Target, a bacterial phosphotyrosine protein phosphatase I domain-containing protein: MSKVFVFACTGNIGRSPLAAAVARRRLAEALGISETDLAGNGIEVTSVGTHAPPRFRAARFAIAAGDEVGVDLRSHRSRRMNRKLAETVTRVYCMEQGQVEHLVAKYPVLEGKVEMLRPDGEPVPDPRGKDLDFHREVRERIDEALGRRIPELVALVDDV

Starting minibinder, 69 residues: DEDDEKEEKFYKESQAIIDKEGVKLLSNPELKATVLIQLEKNYDKGFTPEQIEESIKEMKKIIEAIYGN

Co-folded model of the target and the binder:
Amino acid sequence: MSKVFVFACTGNIGRSPLAAAVARRRLAEALGISETDLAGNGIEVTSVGTHAPPRFRAARFAIAAGDEVGVDLRSHRSRRMNRKLAETVTRVYCMEQGQVEHLVAKYPVLEGKVEMLRPDGEPVPDPRGKDLDFHREVRERIDEALGRRIPELVALVDDV
Amino acid sequence: DEDDEKEEKFYKESQAIIDKEGVKLLSNPELKATVLIQLEKNYDKGFTPEQIEESIKEMKKIIEAIYGN
Repeated sequence: MSKVFVFACTGNIGRSPLAAAVARRRLAEALGISETDLAGNGIEVTSVGTHAPPRFRAARFAIAAGDEVGVDLRSHRSRRMNRKLAETVTRVYCMEQGQVEHLVAKYPVLEGKVEMLRPDGEPVPDPRGKDLDFHREVRERIDEALGRRIPELVALVDDV
Repeated sequence: DEDDEKEEKFYKESQAIIDKEGVKLLSNPELKATVLIQLEKNYDKGFTPEQIEESIKEMKKIIEAIYGN
């Protein structure tokens, strides 16, 4: 049975592509496989925006912040959540509570599957229009949250 | 998917209006993405094509006041 983990923000050019990339690395490490083997093991890790225009690159400072930790976002292209993806989702992790509410309202099939990324319920602030230092802070909050989420993702992968 | 087709049409029409208005948005992809994100939110609220066009014109004035002359 395939497992689909989705990271969501508003525009899908900053927070969520970075979160997906970090999650992909951490999940692969925790499972003892390479990132390129995730798909062959039935694991998809991806990102969307609630209001993303299609096919935009990640923000330059998101790319730079990712480069600093060995994450390459240059191949990322923005997209919205859609019905087809929503129907396959195991879990969605959002940066802000309004994104949780929006996704569940628009795609009722997601009810019970959408959570805040940070386990304490605090938002990951929007770095759009901010400098590199702000993007670094956002990266660190995302990474810390994913460190706490990885055991749960591993458990979901092992479930059937 | 009809919803995906409607959203794609909205995006193409919004792009065409932005291009017609000649906004410096095209030279800054991140600012263009920011404008399109806001237009998508307005579309979700039920804005008509005419209201979307007016939103673009208004954002053009604001952007030019802040980033242009």

Every structure and binding outcome described here was predicted by computation, and none was measured.

## Mutant 1: T34→S

T34→S was predicted to be neutral, so the starting design remained the baseline. On the binder's second helix, threonine and serine both only grazed target R128. Serine kept the hydroxyl and gave up a methyl group that apparently contributed little.

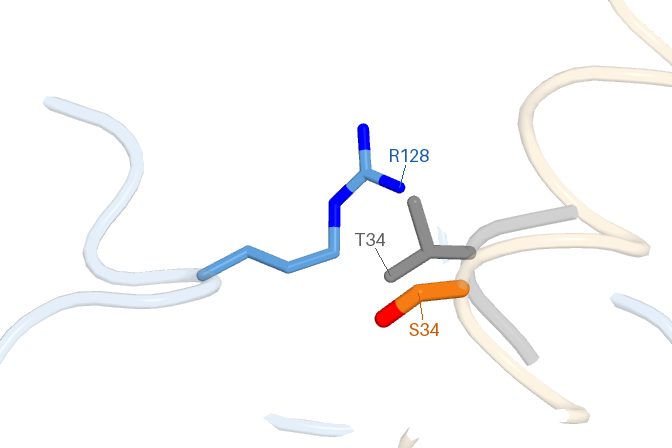
T34→S beside target R128, with the old side chain in gray, the new one in orange and target residues in blue. Dashes in these pictures mark polar contacts in a single prediction; the text follows the consensus of the predictions, so the two can differ.

## Mutant 2: I37→L

I37→L was predicted to destabilize the complex severely and was dropped. In the baseline, I37 on helix 2 rested against target G11, P53 and R128, whereas the mutant could not be placed reliably. Leucine is similarly hydrophobic but branches farther from the backbone, which suggested that shape mattered at this site.

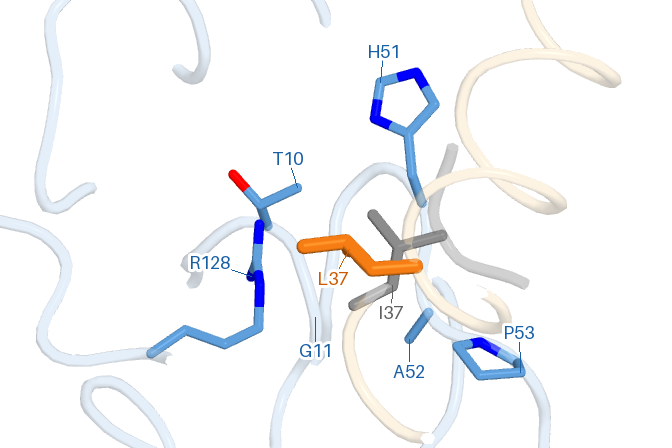
I37→L laid onto the baseline pose, among target T10, G11, H51, A52, P53 and R128.

## Mutant 3: K32→M

With K32→M, the design was expected to be a much weaker binder, and the baseline stood. K32 on helix 2 had lain against target F56. Methionine could in principle cover an aromatic ring too, so the lost charge may have mattered, but the mutant gave no dependable pose in which to check.

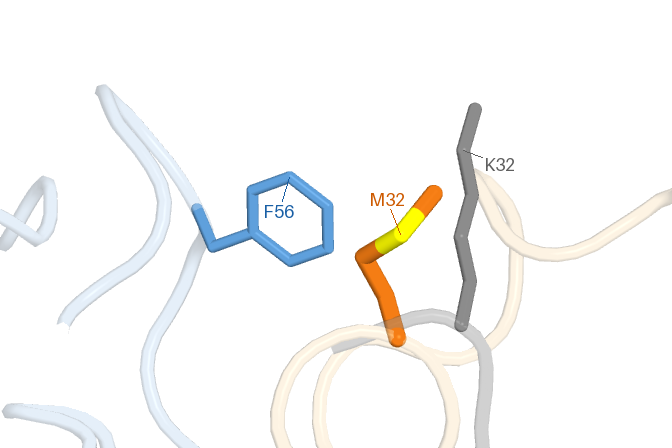
K32→M next to target F56.

## Mutant 4: E30→K

The charge reversal E30→K was predicted to be strongly deleterious and was not kept. E30 on helix 2 had touched target A59 and hydrogen-bonded to the backbone of target R60. The mutant's placement was uncertain. Lysine cannot accept a hydrogen bond as a carboxylate does, and it may also have been repelled by nearby target arginines.

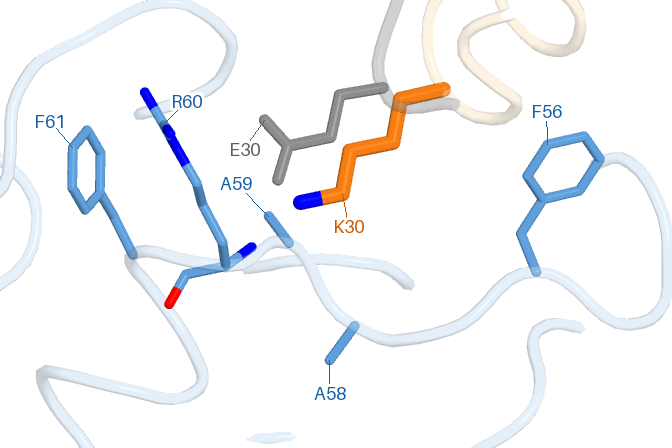
E30→K laid onto the baseline pose, near target F56, A58, A59, R60 and F61.

## Mutant 5: A33→F

A33→F was expected neither to help nor to hurt, and alanine stayed. From helix 2, A33 reached only target F56, while the phenylalanine also met G11, I13, P53 and R128. However, binder E30 lost its contacts with target A59 and R60, and binder I37 traded target G11 for T10. The gains and losses may have cancelled.

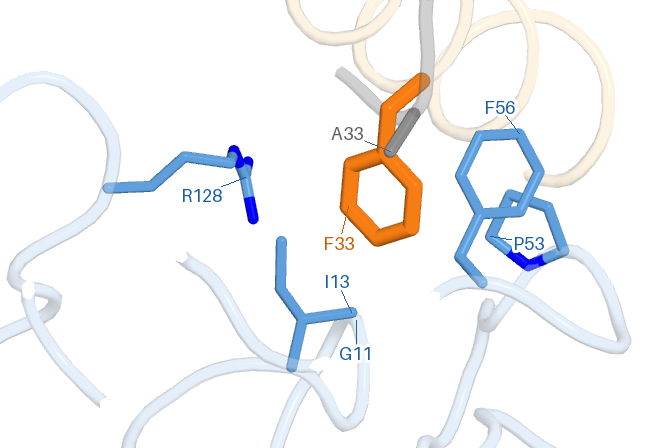
A33→F among target G11, I13, P53, F56 and R128.

## Mutant 6: A33→F + L36→V

A33→F + L36→V was predicted to destabilize the complex greatly, and neither substitution was retained. Binder A33 and L36 had shared target F56, with L36 also covering target P53; no credible pose emerged for the mutant. Since A33→F alone was neutral, the shorter valine probably caused the loss, either by itself or in combination with the new ring.

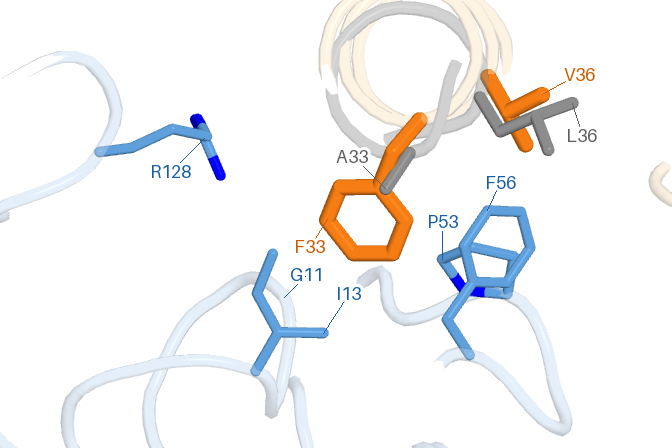
A33→F + L36→V with target G11, I13, P53, F56 and R128.

## Mutant 7: E7→M

E7→M was predicted to be beneficial and became the baseline. On helix 1, E7 had leaned on target R80 and formed salt bridges with R80 and K106, whereas methionine merely brushed R80. These contacts did not explain the gain, although exposed salt bridges often repay little of the cost of stripping water from their charges.

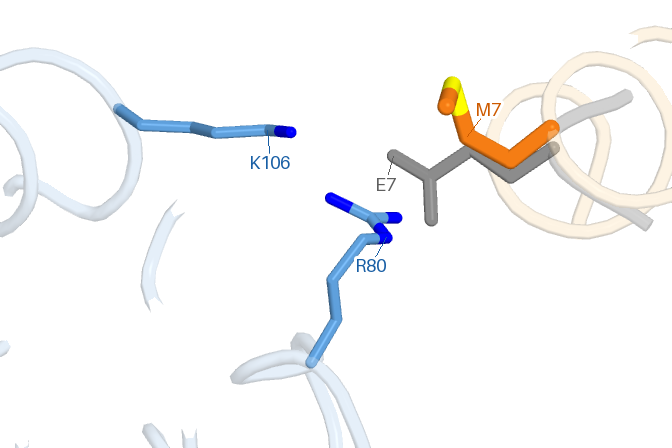
E7→M beside target R80 and K106.

## Mutant 8: I37→F

I37→F was expected to hurt badly, so isoleucine was retained. Its fit against target G11, P53 and R128 gave way to a complex with no reliable arrangement. After the similar result with leucine, this pointed to a site suited to isoleucine's particular shape, with little tolerance for a bulky ring.

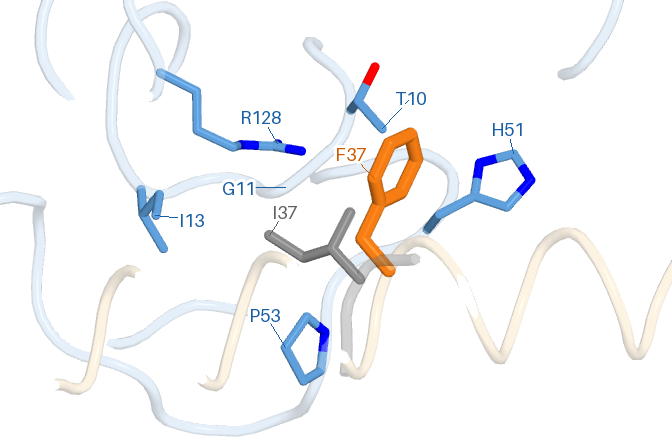
I37→F among target T10, G11, I13, H51, P53 and R128.

## Mutant 9: Y11→K + E30→P + T34→M + L36→E

Y11→K + E30→P + T34→M + L36→E was predicted to be highly deleterious and was discarded. Y11 on helix 1 had covered target P53 and P54 and hydrogen-bonded to the A52 backbone. On helix 2, E30 had met target A59 and R60, T34 target R128, and L36 target P53 and F56. The mutant had no trustworthy pose. Placing charges against the target's nonpolar rings was a plausible cause, but no substitution could be singled out.

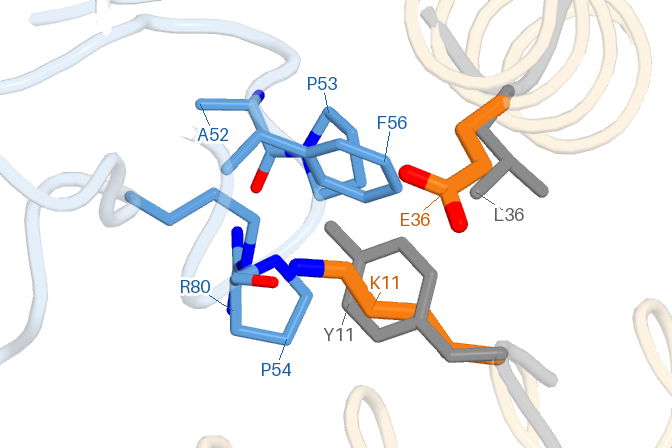
Y11→K + L36→E laid onto the baseline pose, with target A52, P53, P54, F56 and R80.

## Mutant 10: M7→D + E64→D

The M7→D + E64→D mutant was expected to be a weaker binder, leaving the baseline unchanged. Where methionine had skimmed target R80, aspartate pressed against it and formed salt bridges with R80 and K106. Binder position 64, on helix 3, had no lasting target contact with either side chain, so position 7 seemed the likelier cause.

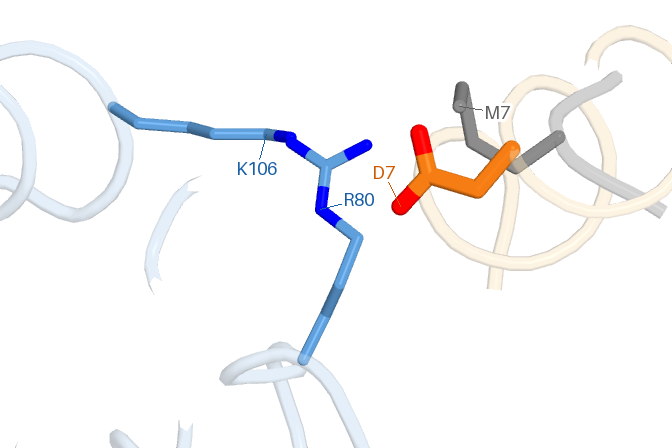
M7→D beside target R80 and K106.

## Mutant 11: Y11→F + E30→Y + I37→V + K41→S

Together, Y11→F + E30→Y + I37→V + K41→S were predicted to destabilize the complex sharply, and none was carried forward. The binder lost the Y11 hydroxyl and E30 carboxylate, which had bonded to the target backbone at A52 and R60. It also had shorter side chains in place of I37, which had met target G11, P53 and R128, and K41, which had met target H51. The resulting pose was uncertain, and the individual effects could not be separated.

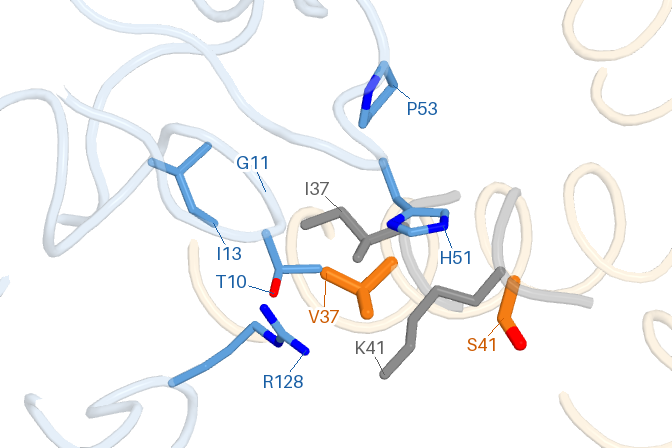
I37→V + K41→S laid onto the baseline pose, with target T10, G11, I13, H51, P53 and R128.

## Mutant 12: M7→D

On its own, M7→D was expected to hurt, and methionine stayed. Aspartate replaced a glancing contact with closer packing on target R80 and a salt bridge to target K106. This substitution was thus enough to account for the outcome of mutant 10, and the added charge pair was again a poor guide to the result.

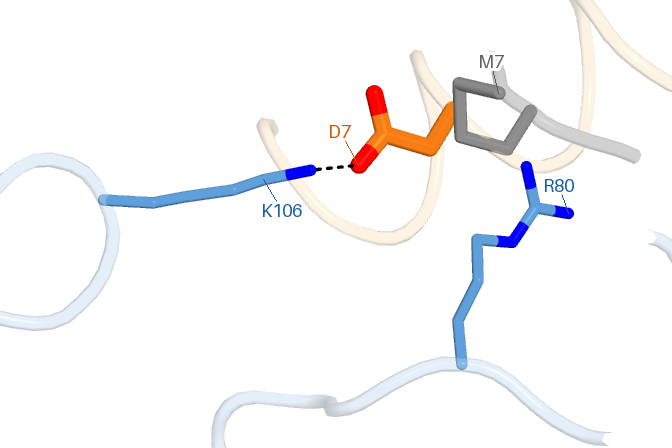
The single substitution M7→D with target R80 and K106.

## Mutant 13: D3→Y

D3→Y was predicted to stabilize the complex and joined M7 in the baseline. Near the start of helix 1, aspartate's salt bridges to target R80 and K106 gave way to tyrosine packing against target K106 and Y107. The ring probably suited the lysine's hydrocarbon stem and its aromatic neighbor. Binder D1 also gained contact with target R83, and binder D4 gained a salt bridge and a backbone hydrogen bond with target R80, while binder Y11 lost its bond to target A52.

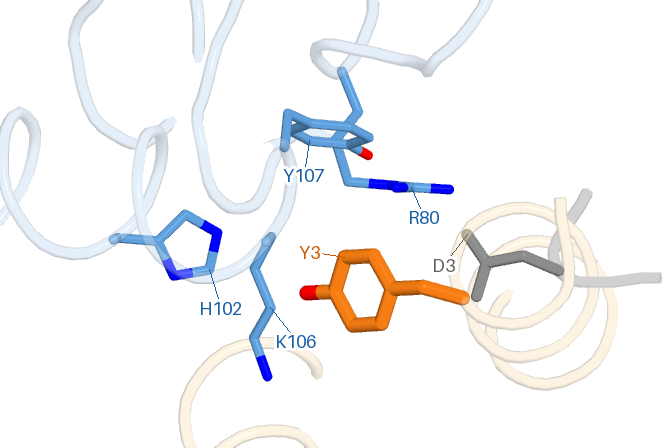
D3→Y near target R80, H102, K106 and Y107.

## Mutant 14: E40→S + D44→P

E40→S + D44→P was expected to give a far weaker binder and was set aside. Both helix 2 residues had rested on target H51. E40 had also hydrogen-bonded to the target A52 backbone, while D44 had bonded to target H51 and H102 and paired with K106. The mutant could not be positioned with confidence. Loss of this polar network, distortion of the helix by proline, or both could have been responsible.

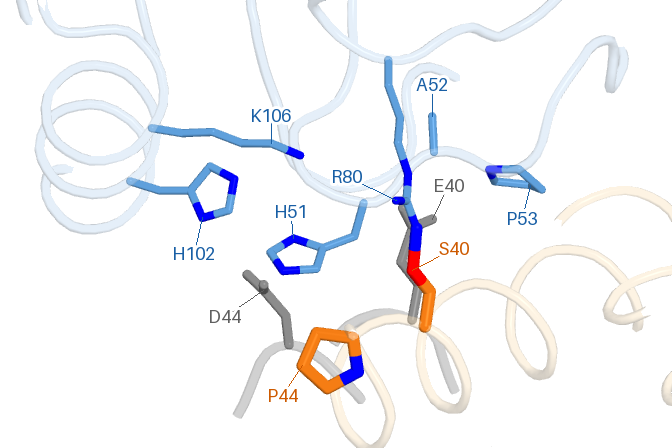
E40→S + D44→P with target H51, A52, P53, R80, H102 and K106.

## Mutant 15: E40→F + P49→M

E40→F + P49→M was expected to help, and both substitutions entered the baseline. Phenylalanine gave up glutamate's hydrogen bond to the target A52 backbone but extended the packing from target H51 to A52, P53 and R80. Binder D4 lost its backbone hydrogen bond with target R80. The ring's broad coverage was a likely source of the gain. Binder position 49 made no persistent target contact before or after, but replacing its proline could have affected helix 3, and neither substitution was tried alone.

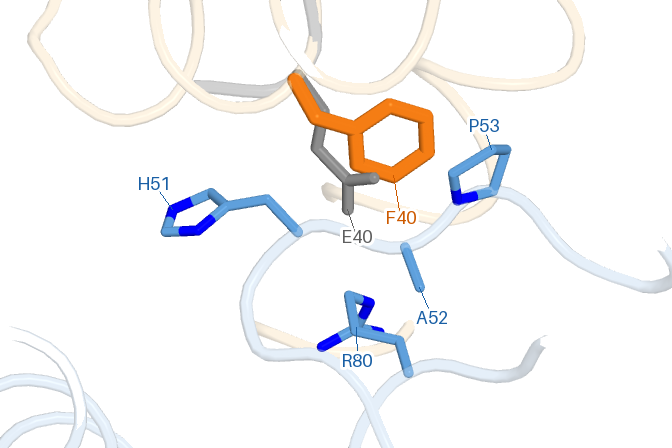
E40→F among target H51, A52, P53 and R80.

## Mutant 16: Y3→Q

Y3→Q was predicted to be severely deleterious, so tyrosine stayed. Packing against target K106 and Y107 shrank to a faint touch on K106. Binder F40 also lost target A52 and P53, and binder I37 lost target I13. New contacts from binder D4 to target R80, and from binder Y11 to target H51 and A52, evidently did not compensate. Glutamine may have let the whole binder shift.

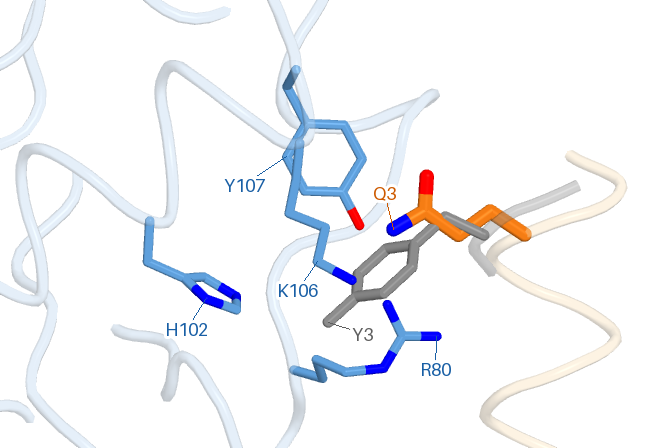
Y3→Q near target R80, H102, K106 and Y107.

## Mutant 17: Y3→D + M7→D + L36→F + E64→D

Y3→D + M7→D + L36→F + E64→D was predicted to stabilize the complex, and all four were kept. Where Y3 had lain on target K106 and Y107, D3 met N82 and Y107 and hydrogen-bonded to Y107 and the R83 backbone. D7 replaced methionine's packing on target R80 with a salt bridge. F36 covered target P53 and F56 as leucine had, and binder position 64 still had no steady partner. Binder D1 moved from target R83 to N82 and the K84 backbone, and binder D4 exchanged its salt bridge with target R80 for a hydrogen bond to N82.

M7→D had been unfavorable earlier, so either its effect depended on context or other substitutions outweighed it. An aromatic ring against proline and phenylalanine was one plausible benefit and the rearranged N-terminus another, but neither was isolated.

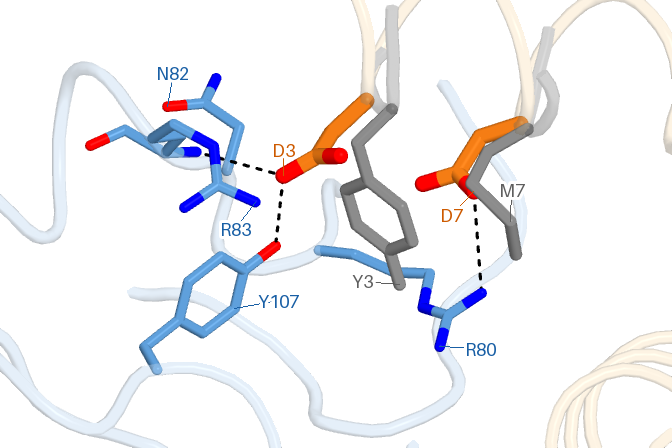
Y3→D + M7→D with the old binder laid onto the new pose, near target R80, N82, R83 and Y107.

## The final design

Mutant 17 was the best design overall: DEDDEKDEKFYKESQAIIDKEGVKLLSNPELKATVFIQLFKNYDKGFTMEQIEESIKEMKKIIDAIYGN

It differed from the start by E7→D + L36→F + E40→F + P49→M + E64→D, with position 3 back at aspartate. It was expected to be a much stronger binder than the start, and its interface was predicted with confidence.

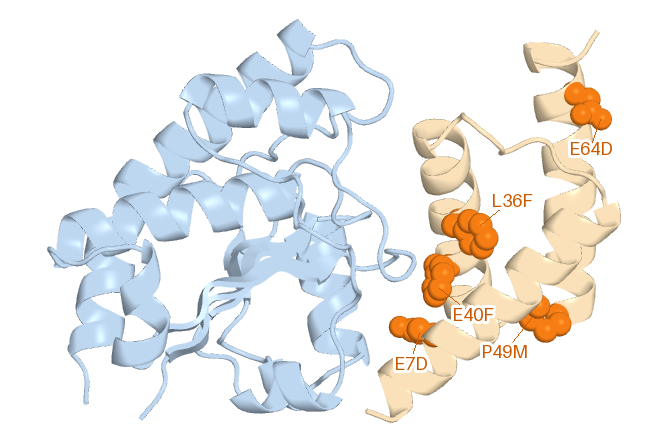
The whole final complex, with the target in pale blue, the binder in pale orange and side chains that differ from the start as orange spheres.

## What the predictions favored

Helix 2 carried most of the modelled interface. The predictions favored nonpolar cover for the target loop from H51 to F56, supplied in the best design by binder F36 and F40, along with Y11 from helix 1. Binder position 37 preferred isoleucine against target G11 and R128, whereas position 33 accepted alanine or phenylalanine and position 34 threonine or serine.

Around this core, the favored binder kept K32 on target F56, K41 and D44 on target H51, and E30, which ended beside target R128 and G129. Preferences on helix 1 depended on context: Y3 and M7 were each predicted to help as single substitutions, yet the best combination had aspartates at both, facing target R80, N82, R83 and Y107.

The predictions argued against leucine or phenylalanine at binder position 37, lysine at 30, methionine at 32 and glutamine at 3. With evidence only from combined substitutions, they also disfavored valine at 36, charges at 11 and 36, and serine at 40 with proline at 44. Extra contacts or salt bridges alone did not reliably improve predicted binding.